# Swapping side chains on a minibinder for a hemerythrin-like protein

The target is a hemerythrin-like domain-containing protein.

Target sequence: MTTQTVHSEALAVYQAMPKKALTEFMVEHFHEKHRTQLPDLINLARKIEDVHNDHSECPAGLAEHLQAMYQELESHMMKEEQILFPMLAGGIYPQGPIAVMEEEHDQHEQMIAQLLELTNQCNAPRGACGSWIMLYEGINEFVSDLHQHIAIENSVLFKKAEEAGKGHHGNGHCCGGCQ

Starting minibinder: DNEEEFEREAEMLLERIERALENGESEEEILKLFSMFIELLKKYGGDNEEFIEAFDEFFERVFRR

Predicted starting complex, target first:
Amino acid sequence: MTTQTVHSEALAVYQAMPKKALTEFMVEHFHEKHRTQLPDLINLARKIEDVHNDHSECPAGLAEHLQAMYQELESHMMKEEQILFPMLAGGIYPQGPIAVMEEEHDQHEQMIAQLLELTNQCNAPRGACGSWIMLYEGINEFVSDLHQHIAIENSVLFKKAEEAGKGHHGNGHCCGGCQ
Amino acid sequence: DNEEEFEREAEMLLERIERALENGESEEEILKLFSMFIELLKKYGGDNEEFIEAFDEFFERVFRR
């Protein structure tokens, strides 16, 4: 199965969900996870920077960057949880607020790029201690989760359903005119 | 009737949000007021696409704070 095929099938699951259920899923699966991931990563990054401050590959500034990402994400997620998601669940698609959230997603992608630059693409130095390796594995998981989070919101949740009729298992899958 | 009640309550809430923006109220307080406005829209039945479209720039400004 190709990467392209896997993406299509994964999004199909979310496209089939009622919007209310999808908003609840996004909060429980991504928003709450990020709230757990980031404090732990920030603390671990501080330890690594302190212990290895003399190392040539020390990710200097990583904890500060992760802290800035967390503050930005928390503000972003609060706007979604308190205002936008309830509107979407009720079938109301405010174009201005959606555009702002999509712009913030672009900013999150830029912050991910800076994060990967700081960590050499999450490649720990040769001989790195276990905590350093654990930090970069955790960052890589967070980056993967955030990419999926953004993709689902931009491609599925924020799109007014042309398929609003929905409940159509497979009937819209290709041939179109079969019925 | 429900339509007159909605218009009155909507005007009051939008006025409160406008004042909060002008006064530099906190993001948290403005989001709470906007949340109250969203609940009002749900109560009215959700047939307010023209209303939402007419105030889209205002909604965008709230989110950009």

All structures and binding outcomes here come from computational prediction, and none has been measured.

## Helix 3 and the C-terminal tail

The first swap is E60I, on binder helix 3, where Glu60 rests against target Gly96. E60I is predicted to be highly favorable for binding, and it becomes the parent, the design on which further swaps are made.

Ile60 still meets Gly96. Elsewhere, binder Ile38 picks up target Pro86 and binder Phe59 picks up target Met101, while binder Ser35 loses a hydrogen bond to the target's Gln82 backbone. A glycine offers no charge to compensate a partly buried carboxylate, so a nonpolar neighbor probably suits it better.

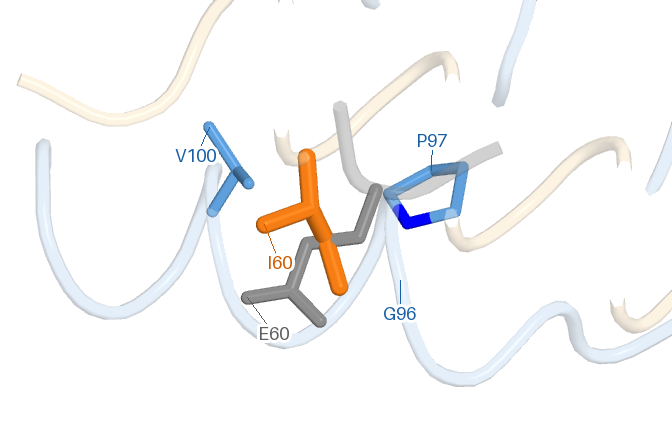
E60I beside target Gly96, Pro97 and Val100, with the old side chain in gray, the new one in orange and target residues in blue. Each close-up shows one of several predicted models, with close polar atoms joined by dashes; a bond that most other predictions lack is treated as absent in the text.

One turn back along the helix, D56N replaces an aspartate that lies against target Pro94, Gln95 and Gly96 and hydrogen-bonds to the backbone of the latter two. In the model, variant D56N behaves as a binder equivalent to the parent, so it is not kept.

Asn56 touches the same residues and retains the bond to Gly96, though not the one to Gln95. The negative charge appears dispensable here.

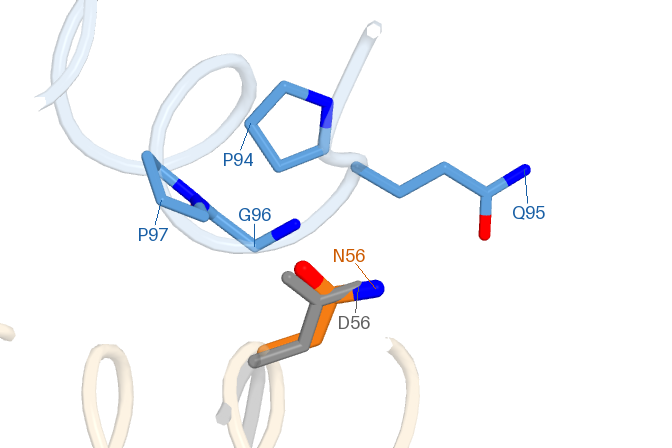
D56N next to the target stretch from Pro94 to Pro97.

I60V takes a carbon off the binder side chain covering target Gly96. With this swap, the binder is predicted to end up binding about as well as before, and Ile60 stays.

Val60 touches target Gly96 and Val100, and binder Asp56 adds a contact with target Pro97. Either branched, nonpolar residue seems to do the job, and the added contacts bring no evident gain.

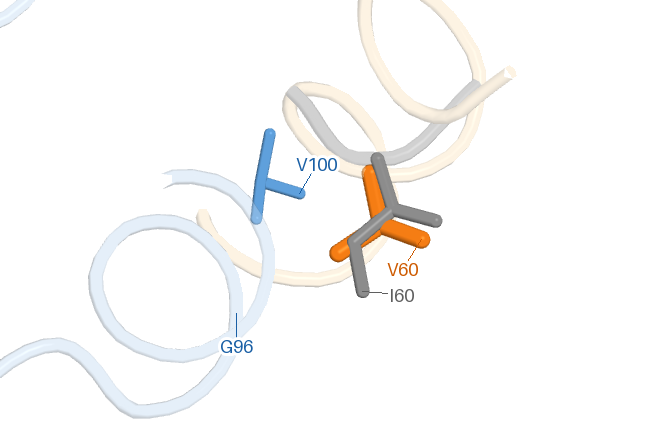
I60V with target Gly96 and Val100.

In the binder's tail, R64G replaces an arginine that forms a salt bridge with target Glu103. Binding is expected to decrease relative to the parent, and the swap is dropped.

Gly64 only grazes target Val100. The missing charge pair is the simplest explanation, although glycine may also loosen the end of helix 3.

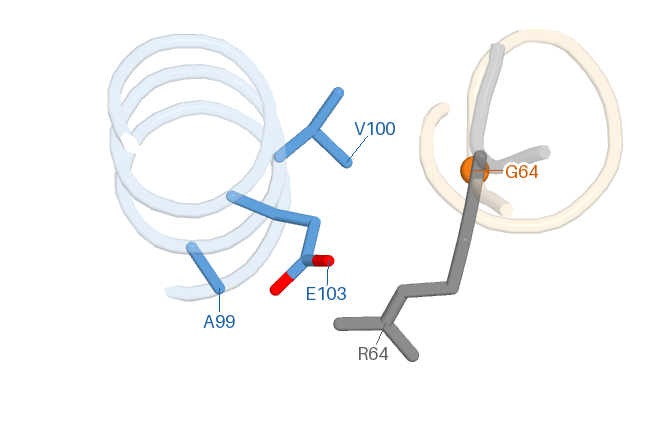
R64G near target Ala99, Val100 and Glu103.

## Where helices 2 and 3 face target Ile83

I38V+D56N pairs the asparagine swap, opposite target Pro94 to Gly96, with a change on helix 2, where binder Ile38 touches target Ile83, Pro86 and Met87. The modelled interaction benefits, and this variant becomes the parent.

Val38 keeps Ile83 and Met87 but lets go of Pro86, and Asn56 again bonds to the Gly96 backbone. Since D56N alone is neutral, the gain probably comes from the valine or from the combination. A smaller side chain might let the helix settle more comfortably, but the contacts do not establish that.

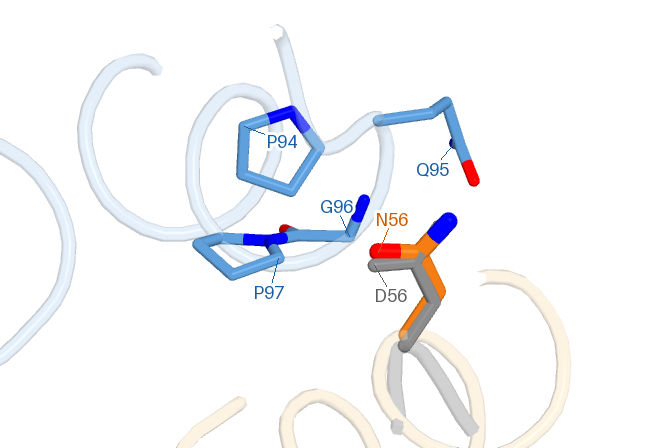
The D56N swap of I38V+D56N, with target Pro94, Gln95, Gly96 and Pro97.

F59W enlarges a helix 3 ring that contacts target Lys79, Ile83, Pro97, Val100 and Met101. F59W is computed to be neutral for binding, so the parent keeps Phe59.

Trp59 reaches the same target residues, while binder Phe55 loses touch with target Ile83. There seems to be room for a larger aromatic group, but no net reward for supplying one.

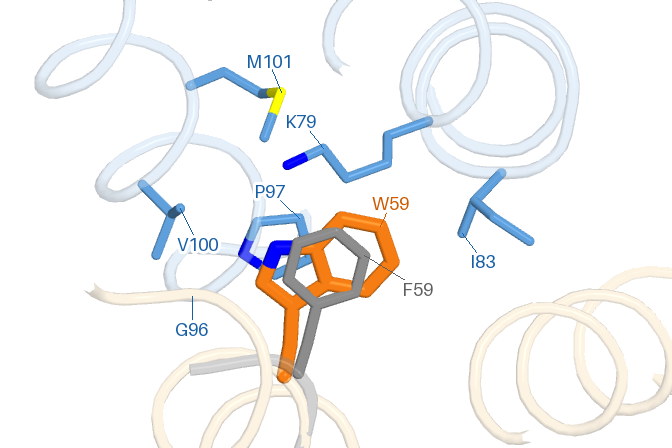
F59W among target Lys79, Ile83, Pro97, Val100 and Met101.

Back on helix 2, V38E puts a glutamate where the valine sits against target Ile83 and Met87. Variant V38E is modelled as a severely compromised binder and is set aside.

Glu38 keeps only the Met87 contact. The likely trouble is that a carboxylate has to shed water to approach these greasy side chains and gets no polar partner in return.

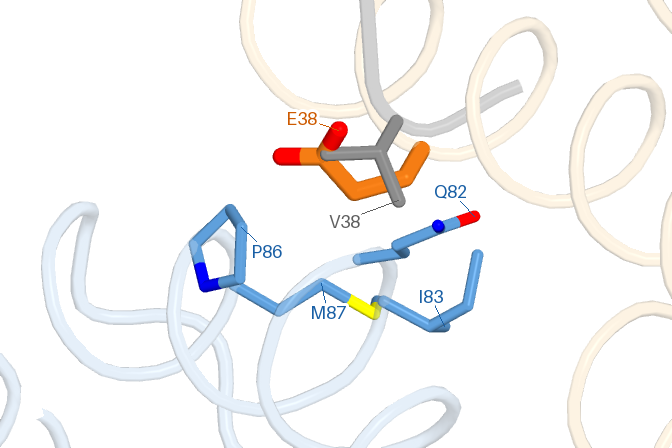
V38E facing target Gln82, Ile83, Pro86 and Met87.

F59S exchanges the binder ring spanning target Lys79, Ile83, Pro97, Val100 and Met101 for a small polar group. The prediction has the binder ending up binding far worse, and Phe59 is retained.

The model cannot place this variant on the target reliably, so there are no new contacts to read. Presumably serine leaves bare a largely nonpolar surface that either phenylalanine or tryptophan can cover.

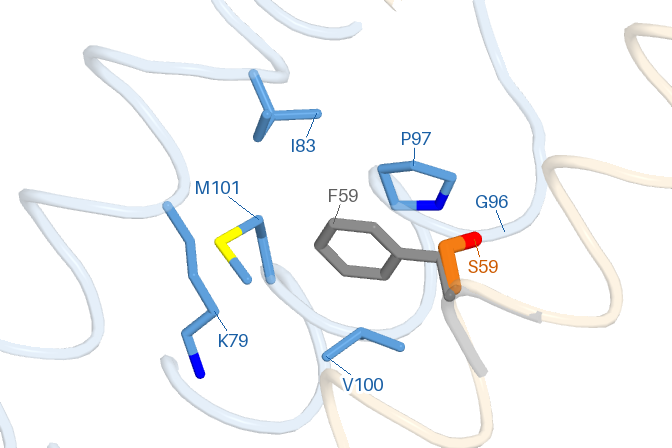
F59S overlaid on the parent's pose, with target Lys79, Ile83, Pro97, Val100 and Met101.

F59A+I60V+R64E changes that same ring, the isoleucine over target Gly96 and the arginine paired with target Glu103. With all three in place, binding is expected to fall steeply relative to the parent, and none is carried forward.

Ala59 reaches only target Pro97, Val60 touches target Gly96 and Val100, and Glu64 lies against Val100 with no salt bridge. Other contacts shuffle too, with binder Val38 trading target Ile83 for Pro86 and binder Phe55 leaving Pro97. I60V is neutral alone in an earlier parent, so suspicion falls on the lost ring and the reversed charge, though their shares cannot be separated.

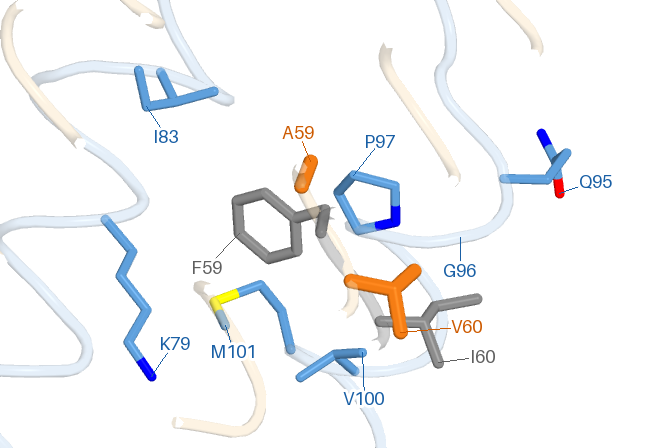
F59A and I60V from the triple variant, with target residues including Ile83, Gly96, Pro97 and Val100.

S35R lengthens a helix 2 residue that only brushes target Gln82 and Ile83. The predicted interaction with the target benefits, making S35R the new parent.

Arg35 lies along both residues and hydrogen-bonds to Gln82. Binder Ile52 also gains target Pro94, while binder Glu27 loses its hydrogen bond to target Ser75 and binder Leu31 leaves target Lys79. Reach is a plausible explanation, since arginine has a hydrocarbon stem to lay against Ile83 and a polar tip to offer Gln82.

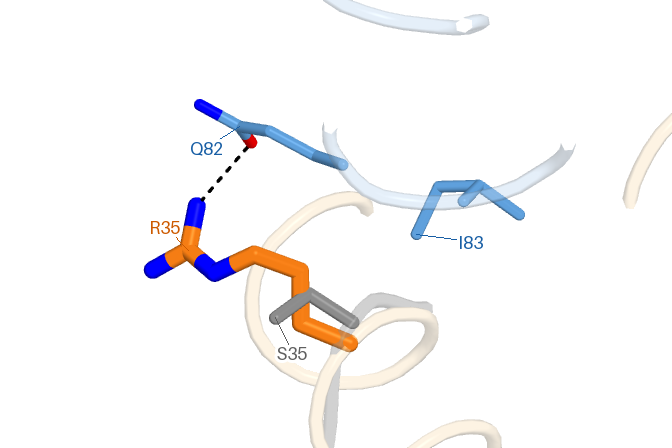
S35R alongside target Gln82 and Ile83.

In F34Y+F63P+R64P, the outgoing binder residues are Phe34, which touches target Ile83, Phe63, which touches target Lys79, and Arg64, the partner of target Glu103. The combination is predicted to be highly unfavorable for binding, and the parent stands.

No dependable bound arrangement emerges. Proline lacks a backbone amide hydrogen, so two in a row could unravel the end of helix 3, besides removing a ring and a positive charge. The tyrosine's own effect is unknown.

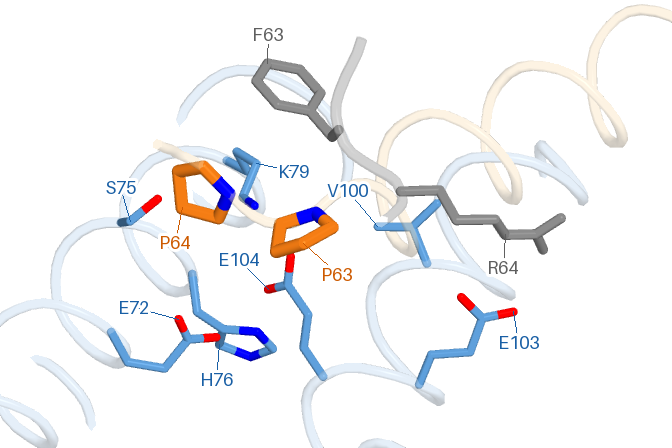
F63P and R64P superimposed on the parent's pose, near target residues including Lys79, Val100 and Glu103.

F55M swaps a helix 3 ring that bridges target Ile83, Met87 and Pro97. In the prediction, variant F55M behaves as a much poorer binder, so Phe55 remains.

Met55 holds on to Met87 and Pro97 but misses Ile83. Binder Arg35 also loses Ile83, binder Leu41 loses target Ile92, and binder Asn56 gives up a hydrogen bond to the target's Gln95 backbone that is present in this parent. Being hydrophobic is apparently not enough, and the broad, rigid ring may help seat its neighbors.

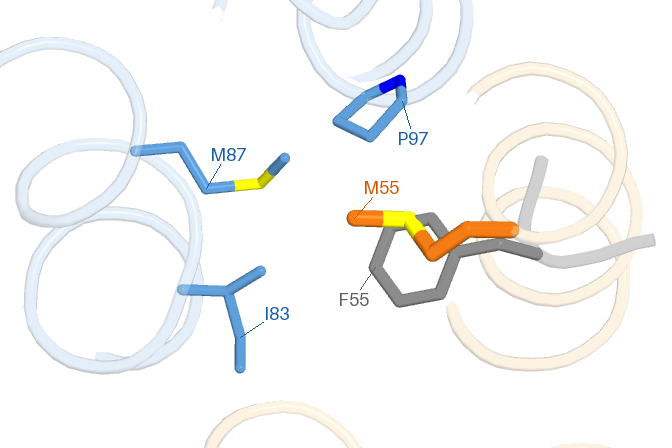
F55M with target Ile83, Met87 and Pro97, showing the parent overlaid on the variant's pose.

## The N-terminal end, helix 2 and the connecting loop

D1S alters the binder's first residue, which has no consistent contact with the target. As for this swap, the binder is expected to bind about as well as before, and Asp1 is left in place.

Ser1 finds no lasting partner either, as makes sense for a terminus away from the interface.

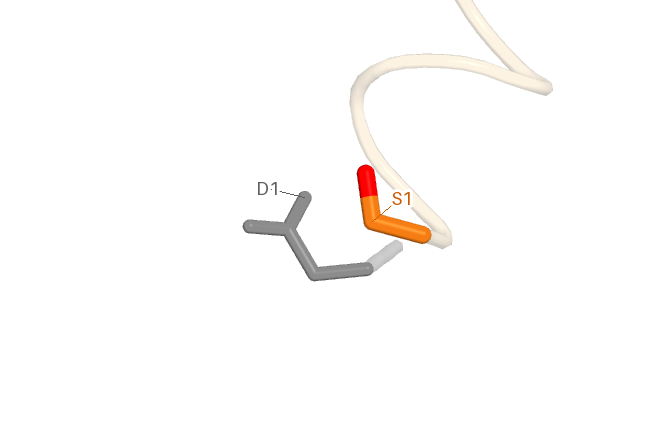
D1S, with no target residue near enough to be drawn.

F34M+M36K changes two helix 2 residues: Phe34 leans on target Ile83, whereas Met36 has no regular target partner. Computed binding decreases relative to the parent, and the pair is discarded.

Met34 makes only glancing contact with Ile83, and Lys36 does not engage the target. Binder Asp47 loses target Ile92, and binder Asn56 loses its bond to the target's Gln95 backbone. Thinner coverage of Ile83 is a reasonable guess at the cause, but the lysine could also affect the binder's own fold.

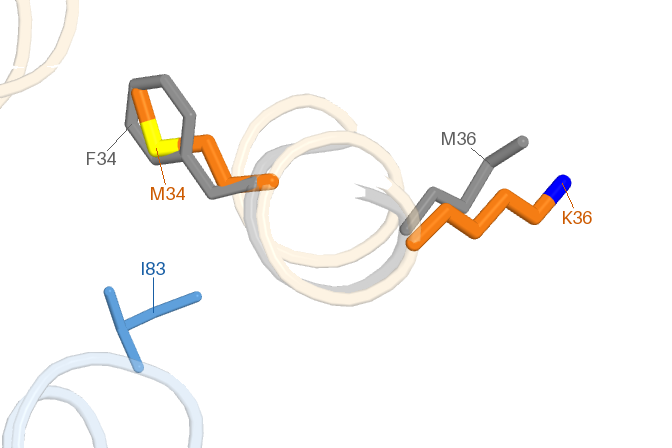
F34M+M36K shown with target Ile83.

E22D+G46M+D47S combines a helix 1 position that stays clear of the target with two in the loop between helices 2 and 3. There, binder Gly46 skims target Ile92 and binder Asp47 rests against it. The interaction is predicted to benefit, and all three swaps are kept.

Ser47 still touches Ile92, Asp22 and Met46 make no persistent target contact, and binder Leu41 loses Ile92. These contacts do not explain the gain. Removing a charge beside an isoleucine might help, as might reshaping the loop, but no single swap can be credited.

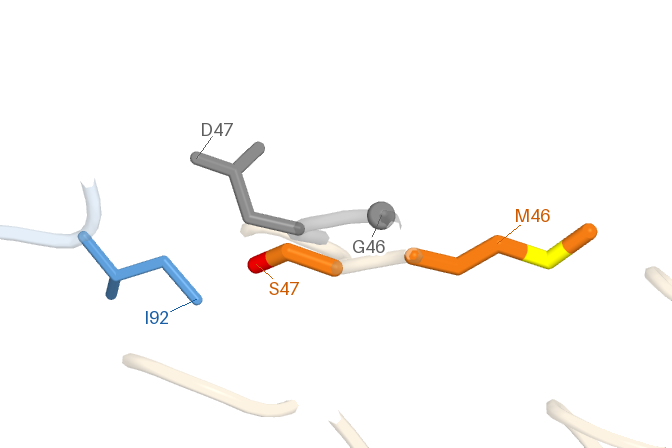
G46M and D47S near target Ile92.

## What this target wants from a binder

The best design overall carries E22D+S35R+I38V+G46M+D47S+D56N+E60I. It has a confidently modelled interface and is predicted to bind far better than the starting minibinder.

Final sequence: DNEEEFEREAEMLLERIERALDNGESEEEILKLFRMFVELLKKYGMSNEEFIEAFNEFFIRVFRR

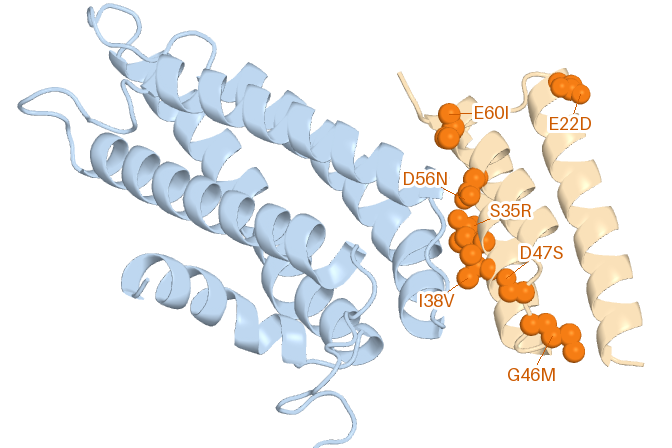
The whole final complex, with the target in pale blue, the binder in pale orange and side chains that differ from the start as orange spheres.

The predictions favor a hydrophobic center over target Ile83, Met87 and Pro97. Binder position 59 does best with a large aromatic, either Phe or Trp, and position 55 strongly prefers Phe to Met. On helix 2, binder Leu31, Phe34 and a compact nonpolar residue such as Val38 complete the cover of Ile83. Ile or Val suits binder position 60, over target Gly96.

Around that center, they favor binder Arg35 reaching target Gln82, Asn or Asp at binder position 56 bonding to the target's Gln95 and Gly96 backbone, and binder Arg64 pairing with target Glu103. Binder Ser47 and Ile52 meet target Ile92, and binder Phe63 meets target Lys79, though none of these three positions is tested alone.

The predictions argue against glutamate at binder positions 38 and 60, giving up the rings at 55 and 59, and removing Arg64. Prolines at the end of helix 3 and methionine at binder position 34 also look risky, although that evidence comes only from combined swaps.